# Reading a nanobody interface with a heme biosynthesis enzyme

The target, a heme biosynthesis enzyme from Cytophagales (possibly a single domain of it): MNSDRIKLLEQYITDDPDDPFNHYALGLELSKTDKPKAKKIFDDLISKKPEYVPTYYQAALVCLELSLTEQAVVIINQGIIKAKEQTNLKAANELRSLLDELE

The starting nanobody: QVQLVESGGGLVQAGGSLRLSCAASGRTSSIAIMGWFRQAPGKERESVAAIRWSSGSTHYADSVKGRFTISRDNSKNTVYLQMNSLKPEDTAVYYCAALTIDESAGGAVDEYWGQGTQVTVSS

The site was largely helical, presenting the target's Leu8, Tyr12, Phe21, Tyr24 and Tyr57, with acidic Asp16 and Asp19 in a loop. The nanobody's CDR1 lay against Tyr12 and Phe21, CDR2 faced the acidic loop, and CDR3 stretched from Phe21 toward Glu94.

Nothing was measured: every structure and binding outcome here was computed. Numbering is sequential along each chain, rather than by an antibody scheme. Every change was made in the binder, on the best design so far, called the incumbent.

## 1. Leu99 to Ile

Changing Leu99 to Ile in CDR3 left predicted binding essentially unchanged. Both isomers rested against the target's Phe21, suggesting that either branching pattern could cover this part of the ring. The starting design remained the incumbent.

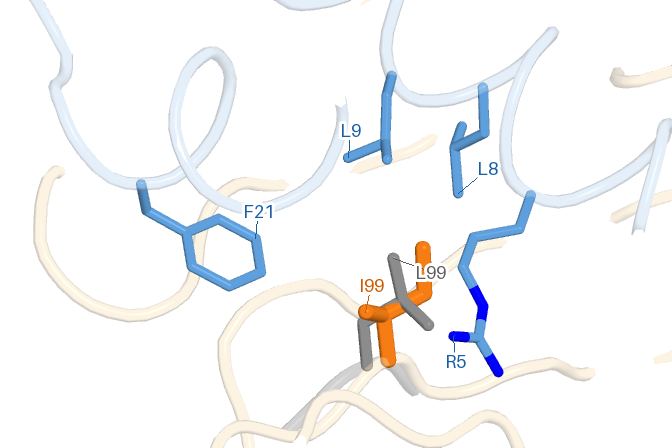
Leu99 to Ile near the target's Arg5, Leu8, Leu9 and Phe21, with the old side chain gray, the new one orange and target residues blue. Throughout, dashed lines are the polar contacts of just the one model drawn; only those that persist from model to model count as bonds in the text.

## 2. Ile101 to Leu

With CDR3's Ile101 changed to Leu, predicted binding was reduced. Isoleucine had touched the target's Phe21, Tyr24 and Pro54; leucine kept the aromatic pair but missed Pro54. Moving the branch may have loosened the fit, and Ile101 stayed.

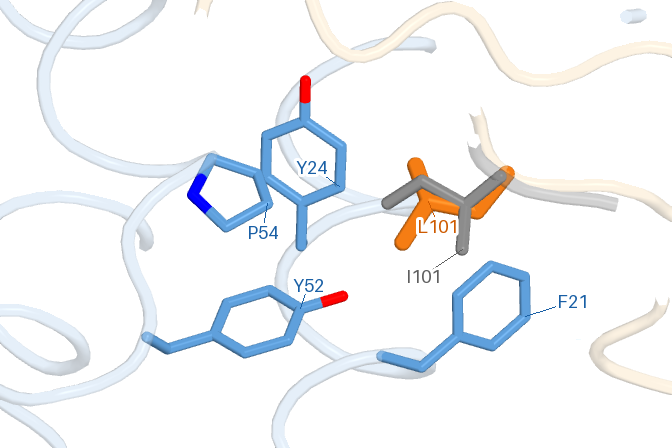
Ile101 to Leu beside the target's Phe21, Tyr24 and Pro54.

## 3. Ile101 to Tyr, Ala105 to Glu

Pairing Ile101 to Tyr with Ala105 to Glu sharply reduced predicted binding. The binder could not be placed reliably, so its new contacts were unknown. Tyrosine might have crowded the target's Phe21 and Tyr24, or glutamate might have been repelled by its Glu94, which Ala105 had touched. Neither change was kept.

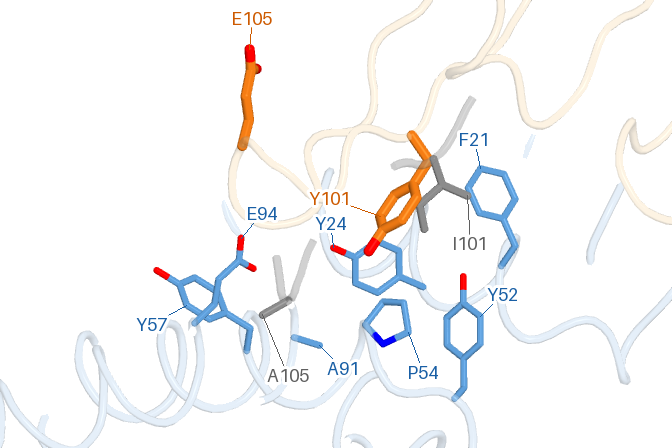
Ile101 to Tyr and Ala105 to Glu, with the target's Phe21, Tyr24, Tyr57 and Glu94.

## 4. Arg52 to Lys

Predicted binding was reduced when Arg52 in CDR2 became Lys. Arginine had formed a salt bridge with the target's Asp19 while lying against its Phe21. Lysine still touched Asp19 but lost the bridge and the ring contact. Positive charge alone was apparently insufficient without arginine's long reach and flat guanidinium group, so Arg52 was retained.

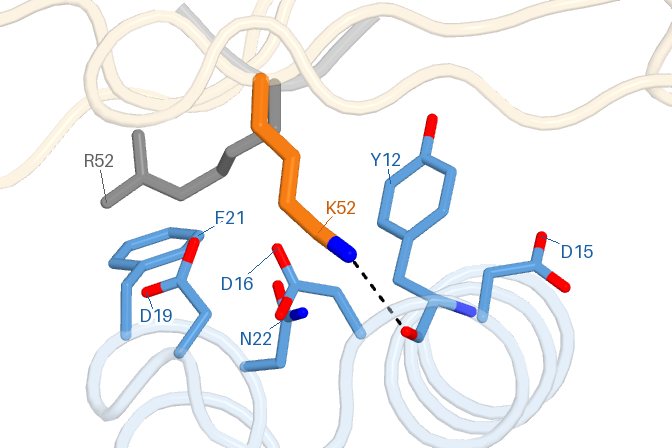
Arg52 to Lys near the target's Asp19 and Phe21.

## 5. Arg52 to Lys, Ala105 to Leu

Combining Arg52 to Lys with Ala105 to Leu greatly reduced predicted binding. Lysine touched the target's Tyr12 and Asp19, again without a salt bridge. Leu105 kept a backbone hydrogen bond to the target's Glu94 but lost alanine's close fit against Tyr57, Ala91 and Glu94. The pair fared worse than Lys52 alone, suggesting that leucine was too bulky here. The incumbent stood.

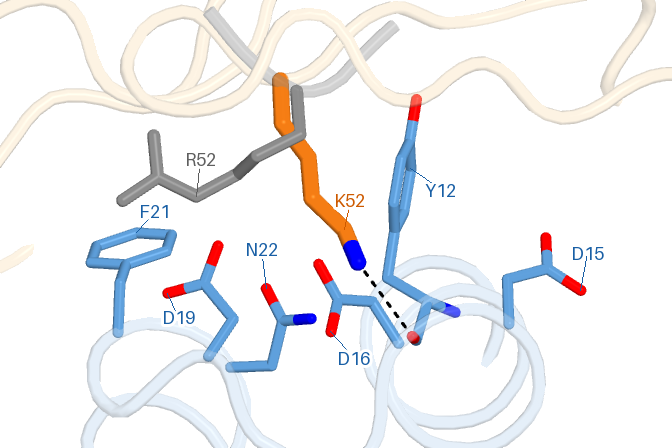
Arg52 to Lys among the target's Tyr12, Asp19 and Phe21.

## 6. Ile101 to Trp

Ile101 to Trp caused a large reduction in predicted binding and was discarded. Tryptophan still touched the target's Phe21, Tyr24 and Pro54, but the binder's Ser57 lost its hold on the target's Asp16, and new polar contacts appeared in the framework. The large ring may have shifted the whole nanobody.

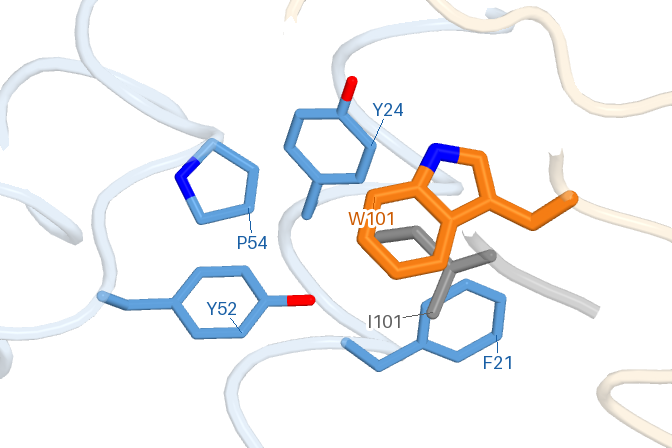
Ile101 to Trp against the target's Phe21, Tyr24 and Pro54.

## 7. Glu103 to Ser, Gly106 to Tyr

Two CDR3 changes, Glu103 to Ser and Gly106 to Tyr, left predicted binding about level. Position 103 only grazed the target's Asn88 in either form. Tyr106 preserved glycine's backbone hydrogen bonds to the target's Tyr24 and Gln58 and added contact with Tyr57 and Glu94. There seemed to be room for a side chain, but the pair was not adopted.

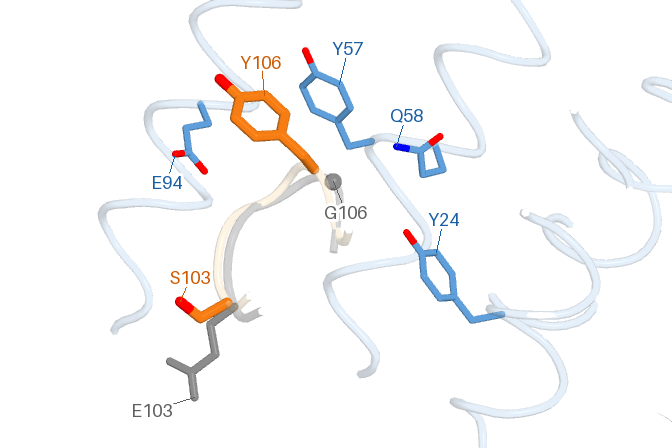
Gly106 to Tyr and Glu103 to Ser, with the target's Tyr24, Tyr57, Gln58 and Glu94.

## 8. Gly106 to Arg

Gly106 to Arg improved predicted binding. Where glycine had offered only backbone hydrogen bonds, arginine lay along the target's Tyr57, hydrogen-bonded to it and formed a salt bridge with Glu94, while keeping the backbone bond to Gln58. A long, positive hydrogen-bond donor plausibly suited this aromatic and acidic patch. This design became the incumbent.

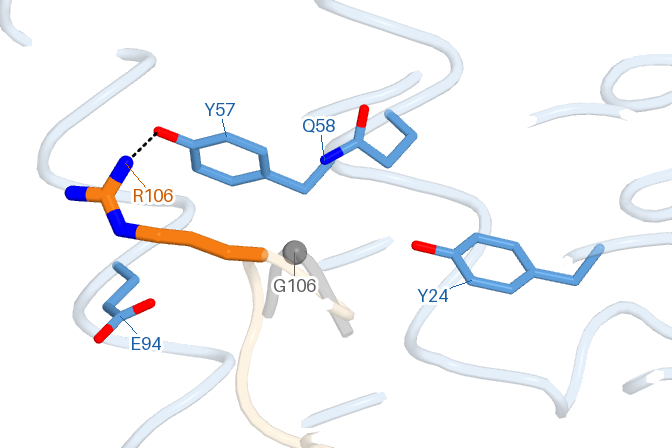
Gly106 to Arg beside the target's Tyr57, Gln58 and Glu94.

## 9. Ile101 to Leu, with Arg106 present

On the new incumbent, Ile101 to Leu left predicted binding roughly unchanged. Leucine again missed the target's Pro54, and the binder's Arg106 lost its salt bridge, while Ala105 regained a backbone bond to the target's Glu94. The contacts did not clearly explain the milder outcome this time. Ile101 stayed.

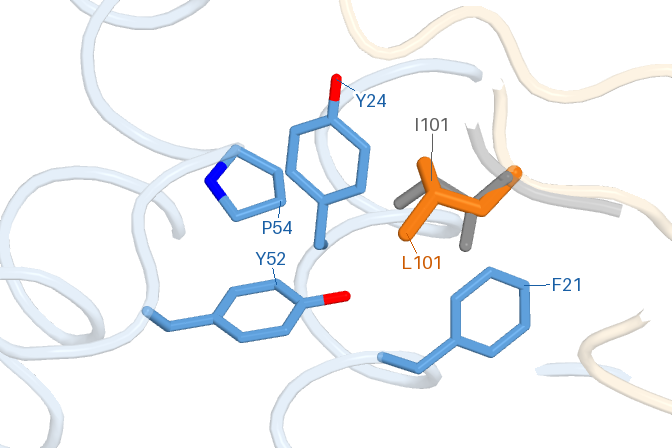
Ile101 to Leu near the target's Phe21, Tyr24 and Pro54.

## 10. Arg106 to Thr, Gly107 to Pro

Predicted binding was severely reduced by Arg106 to Thr together with Gly107 to Pro, and no trustworthy placement emerged. Threonine lacks arginine's reach and charge. Proline restricts the backbone and has no amide hydrogen, which could matter where Gly107 had hydrogen-bonded to the target's Tyr24. Either might have been responsible, and both were dropped.

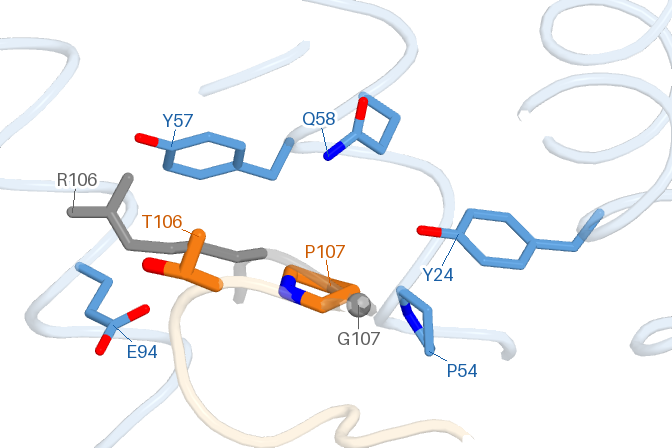
Arg106 to Thr and Gly107 to Pro, laid onto the earlier design's pose, near the target's Tyr24, Tyr57 and Glu94.

## 11. Ile101 to Val

Shortening Ile101 to Val reduced predicted binding. Valine touched the same target residues, Phe21, Tyr24 and Pro54, so contacts alone did not explain the loss. With one carbon fewer, it may have filled the space less completely. The incumbent kept isoleucine.

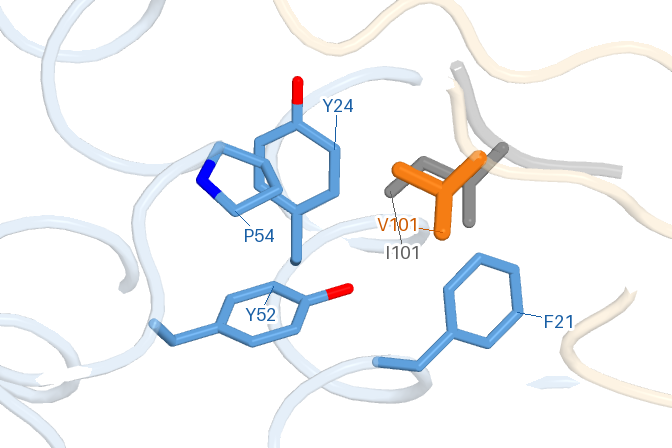
Ile101 to Val among the target's Phe21, Tyr24 and Pro54.

## 12. Ile33 to Tyr, Ser57 to Arg

Ile33 to Tyr in CDR1, together with Ser57 to Arg in CDR2, improved predicted binding. Tyr33 kept isoleucine's contacts with the target's Tyr12 and Phe21 and extended to hydrogen-bond with Asn22. Arg57 replaced serine's hydrogen bond to the target's Asp16 with a salt bridge and also bonded to the backbone of Asp15. Both looked chemically favorable, but their contributions could not be separated. They joined Arg106 in the new incumbent.

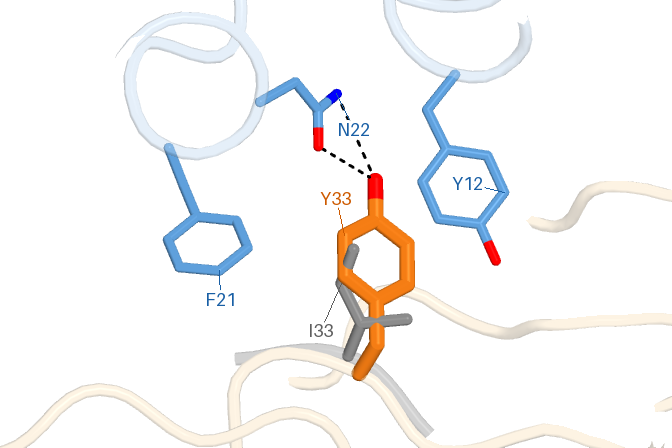
Ile33 to Tyr beside the target's Tyr12, Phe21 and Asn22.

## 13. Arg52 to Tyr

Changing the binder's Arg52 to Tyr steeply reduced predicted binding. Tyrosine touched the target's Tyr12 but gave up both the Asp19 salt bridge and the Phe21 contact. Like the lysine result, this suggested that arginine's value lay in engaging acid and ring together. Arg52 remained.

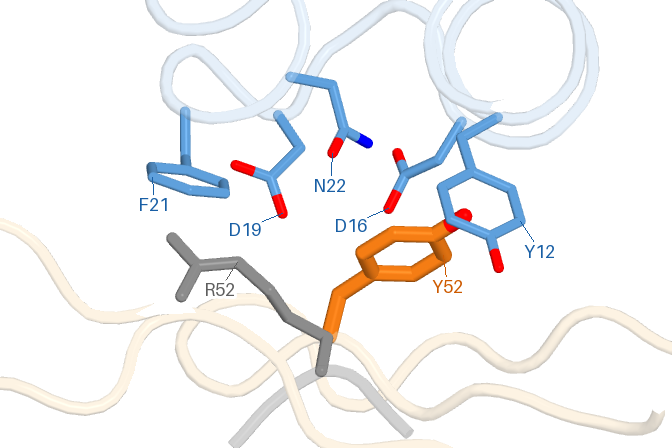
Arg52 to Tyr near the target's Tyr12, Asp19 and Phe21.

## 14. His59 to Tyr

Predicted binding was much the same after His59 to Tyr in CDR2. Both rings lay against the target's Tyr12 and Asp15, though only histidine hydrogen-bonded to Asp15. That bond appeared dispensable with another ring in place. The incumbent kept His59.

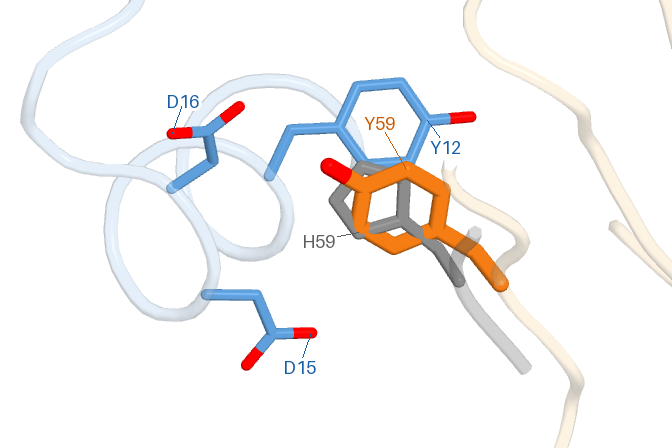
His59 to Tyr by the target's Tyr12 and Asp15.

## 15. Ala105 to Asn, Gly107 to Val

Ala105 to Asn with Gly107 to Val reduced predicted binding. Asparagine only brushed the target's Glu94, losing alanine's backbone bond to it and its contacts with Tyr57 and Ala91. Valine kept the backbone bond to the target's Tyr24 and added contact with that ring and Pro54, but the binder's Arg106 lost its own bond to Tyr24. The extra bulk may have displaced the loop, though neither change was isolated. Neither was carried forward.

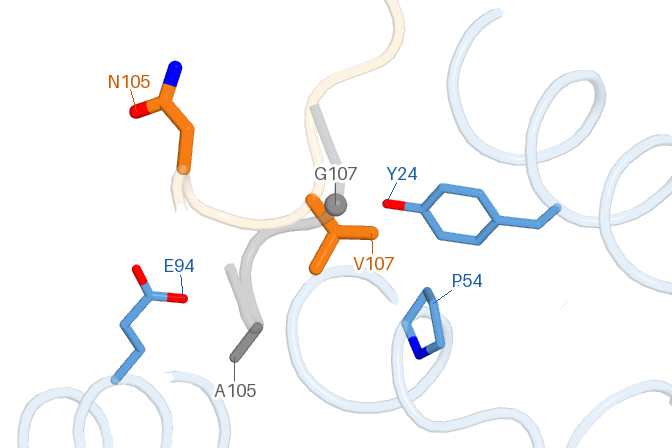
Ala105 to Asn and Gly107 to Val, with the old binder laid onto the new pose, near the target's Tyr24, Pro54 and Glu94.

## 16. Val109 to Asn

When CDR3's Val109 became Asn, predicted binding was reduced. Valine had nestled against the target's Phe21, Tyr24 and Leu28; asparagine lost Tyr24 and put a polar amide on a greasy surface, probably a poor match. The binder's Glu44 also came close to the target's like-charged Asp4. Val109 was retained.

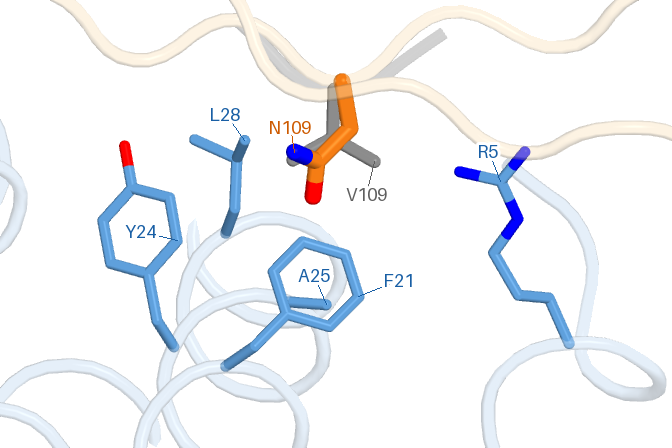
Val109 to Asn near the target's Phe21, Tyr24 and Leu28.

## What this target wants from a binder

The best overall was design 12, carrying Tyr33, Arg57 and Arg106. Its predicted binding was greatly improved over the start, and its interface was modelled with confidence.

Its sequence: QVQLVESGGGLVQAGGSLRLSCAASGRTSSIAYMGWFRQAPGKERESVAAIRWSSGRTHYADSVKGRFTISRDNSKNTVYLQMNSLKPEDTAVYYCAALTIDESARGAVDEYWGQGTQVTVSS

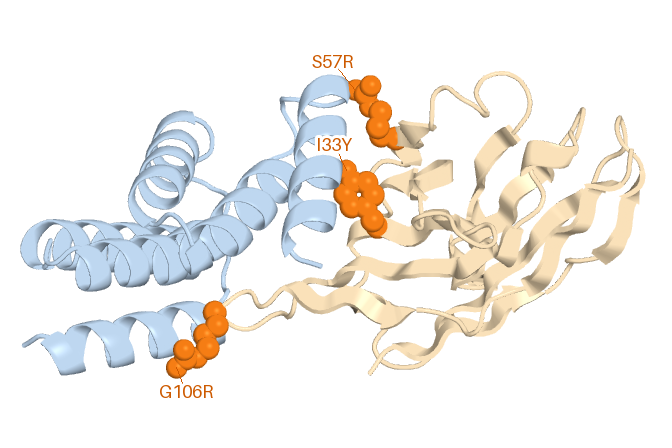
The final complex, with the target pale blue, the binder pale orange and side chains that differ from the start as orange spheres.

The predictions favor hydrophobic cover over the target's Phe21 and Tyr24, supplied by the binder's Ile101 and Val109, with Leu or Ile at 99. Around this center they favor arginines: Arg52 spanning the target's Asp19 and Phe21, and Arg106 along the target's Tyr57. Arg106's salt bridge to Glu94 was absent from the final model, so its tyrosine contacts seem the more dependable feature. Tyr33 reaching the target's Asn22 and Arg57 meeting its Asp16 are favored as a pair, while binder position 59 accepts His or Tyr.

The predictions argue against replacing Arg52, shrinking or enlarging Ile101, or making position 109 polar. Small Ala105 and Gly107 also look safest, although their replacements were only tried alongside other changes.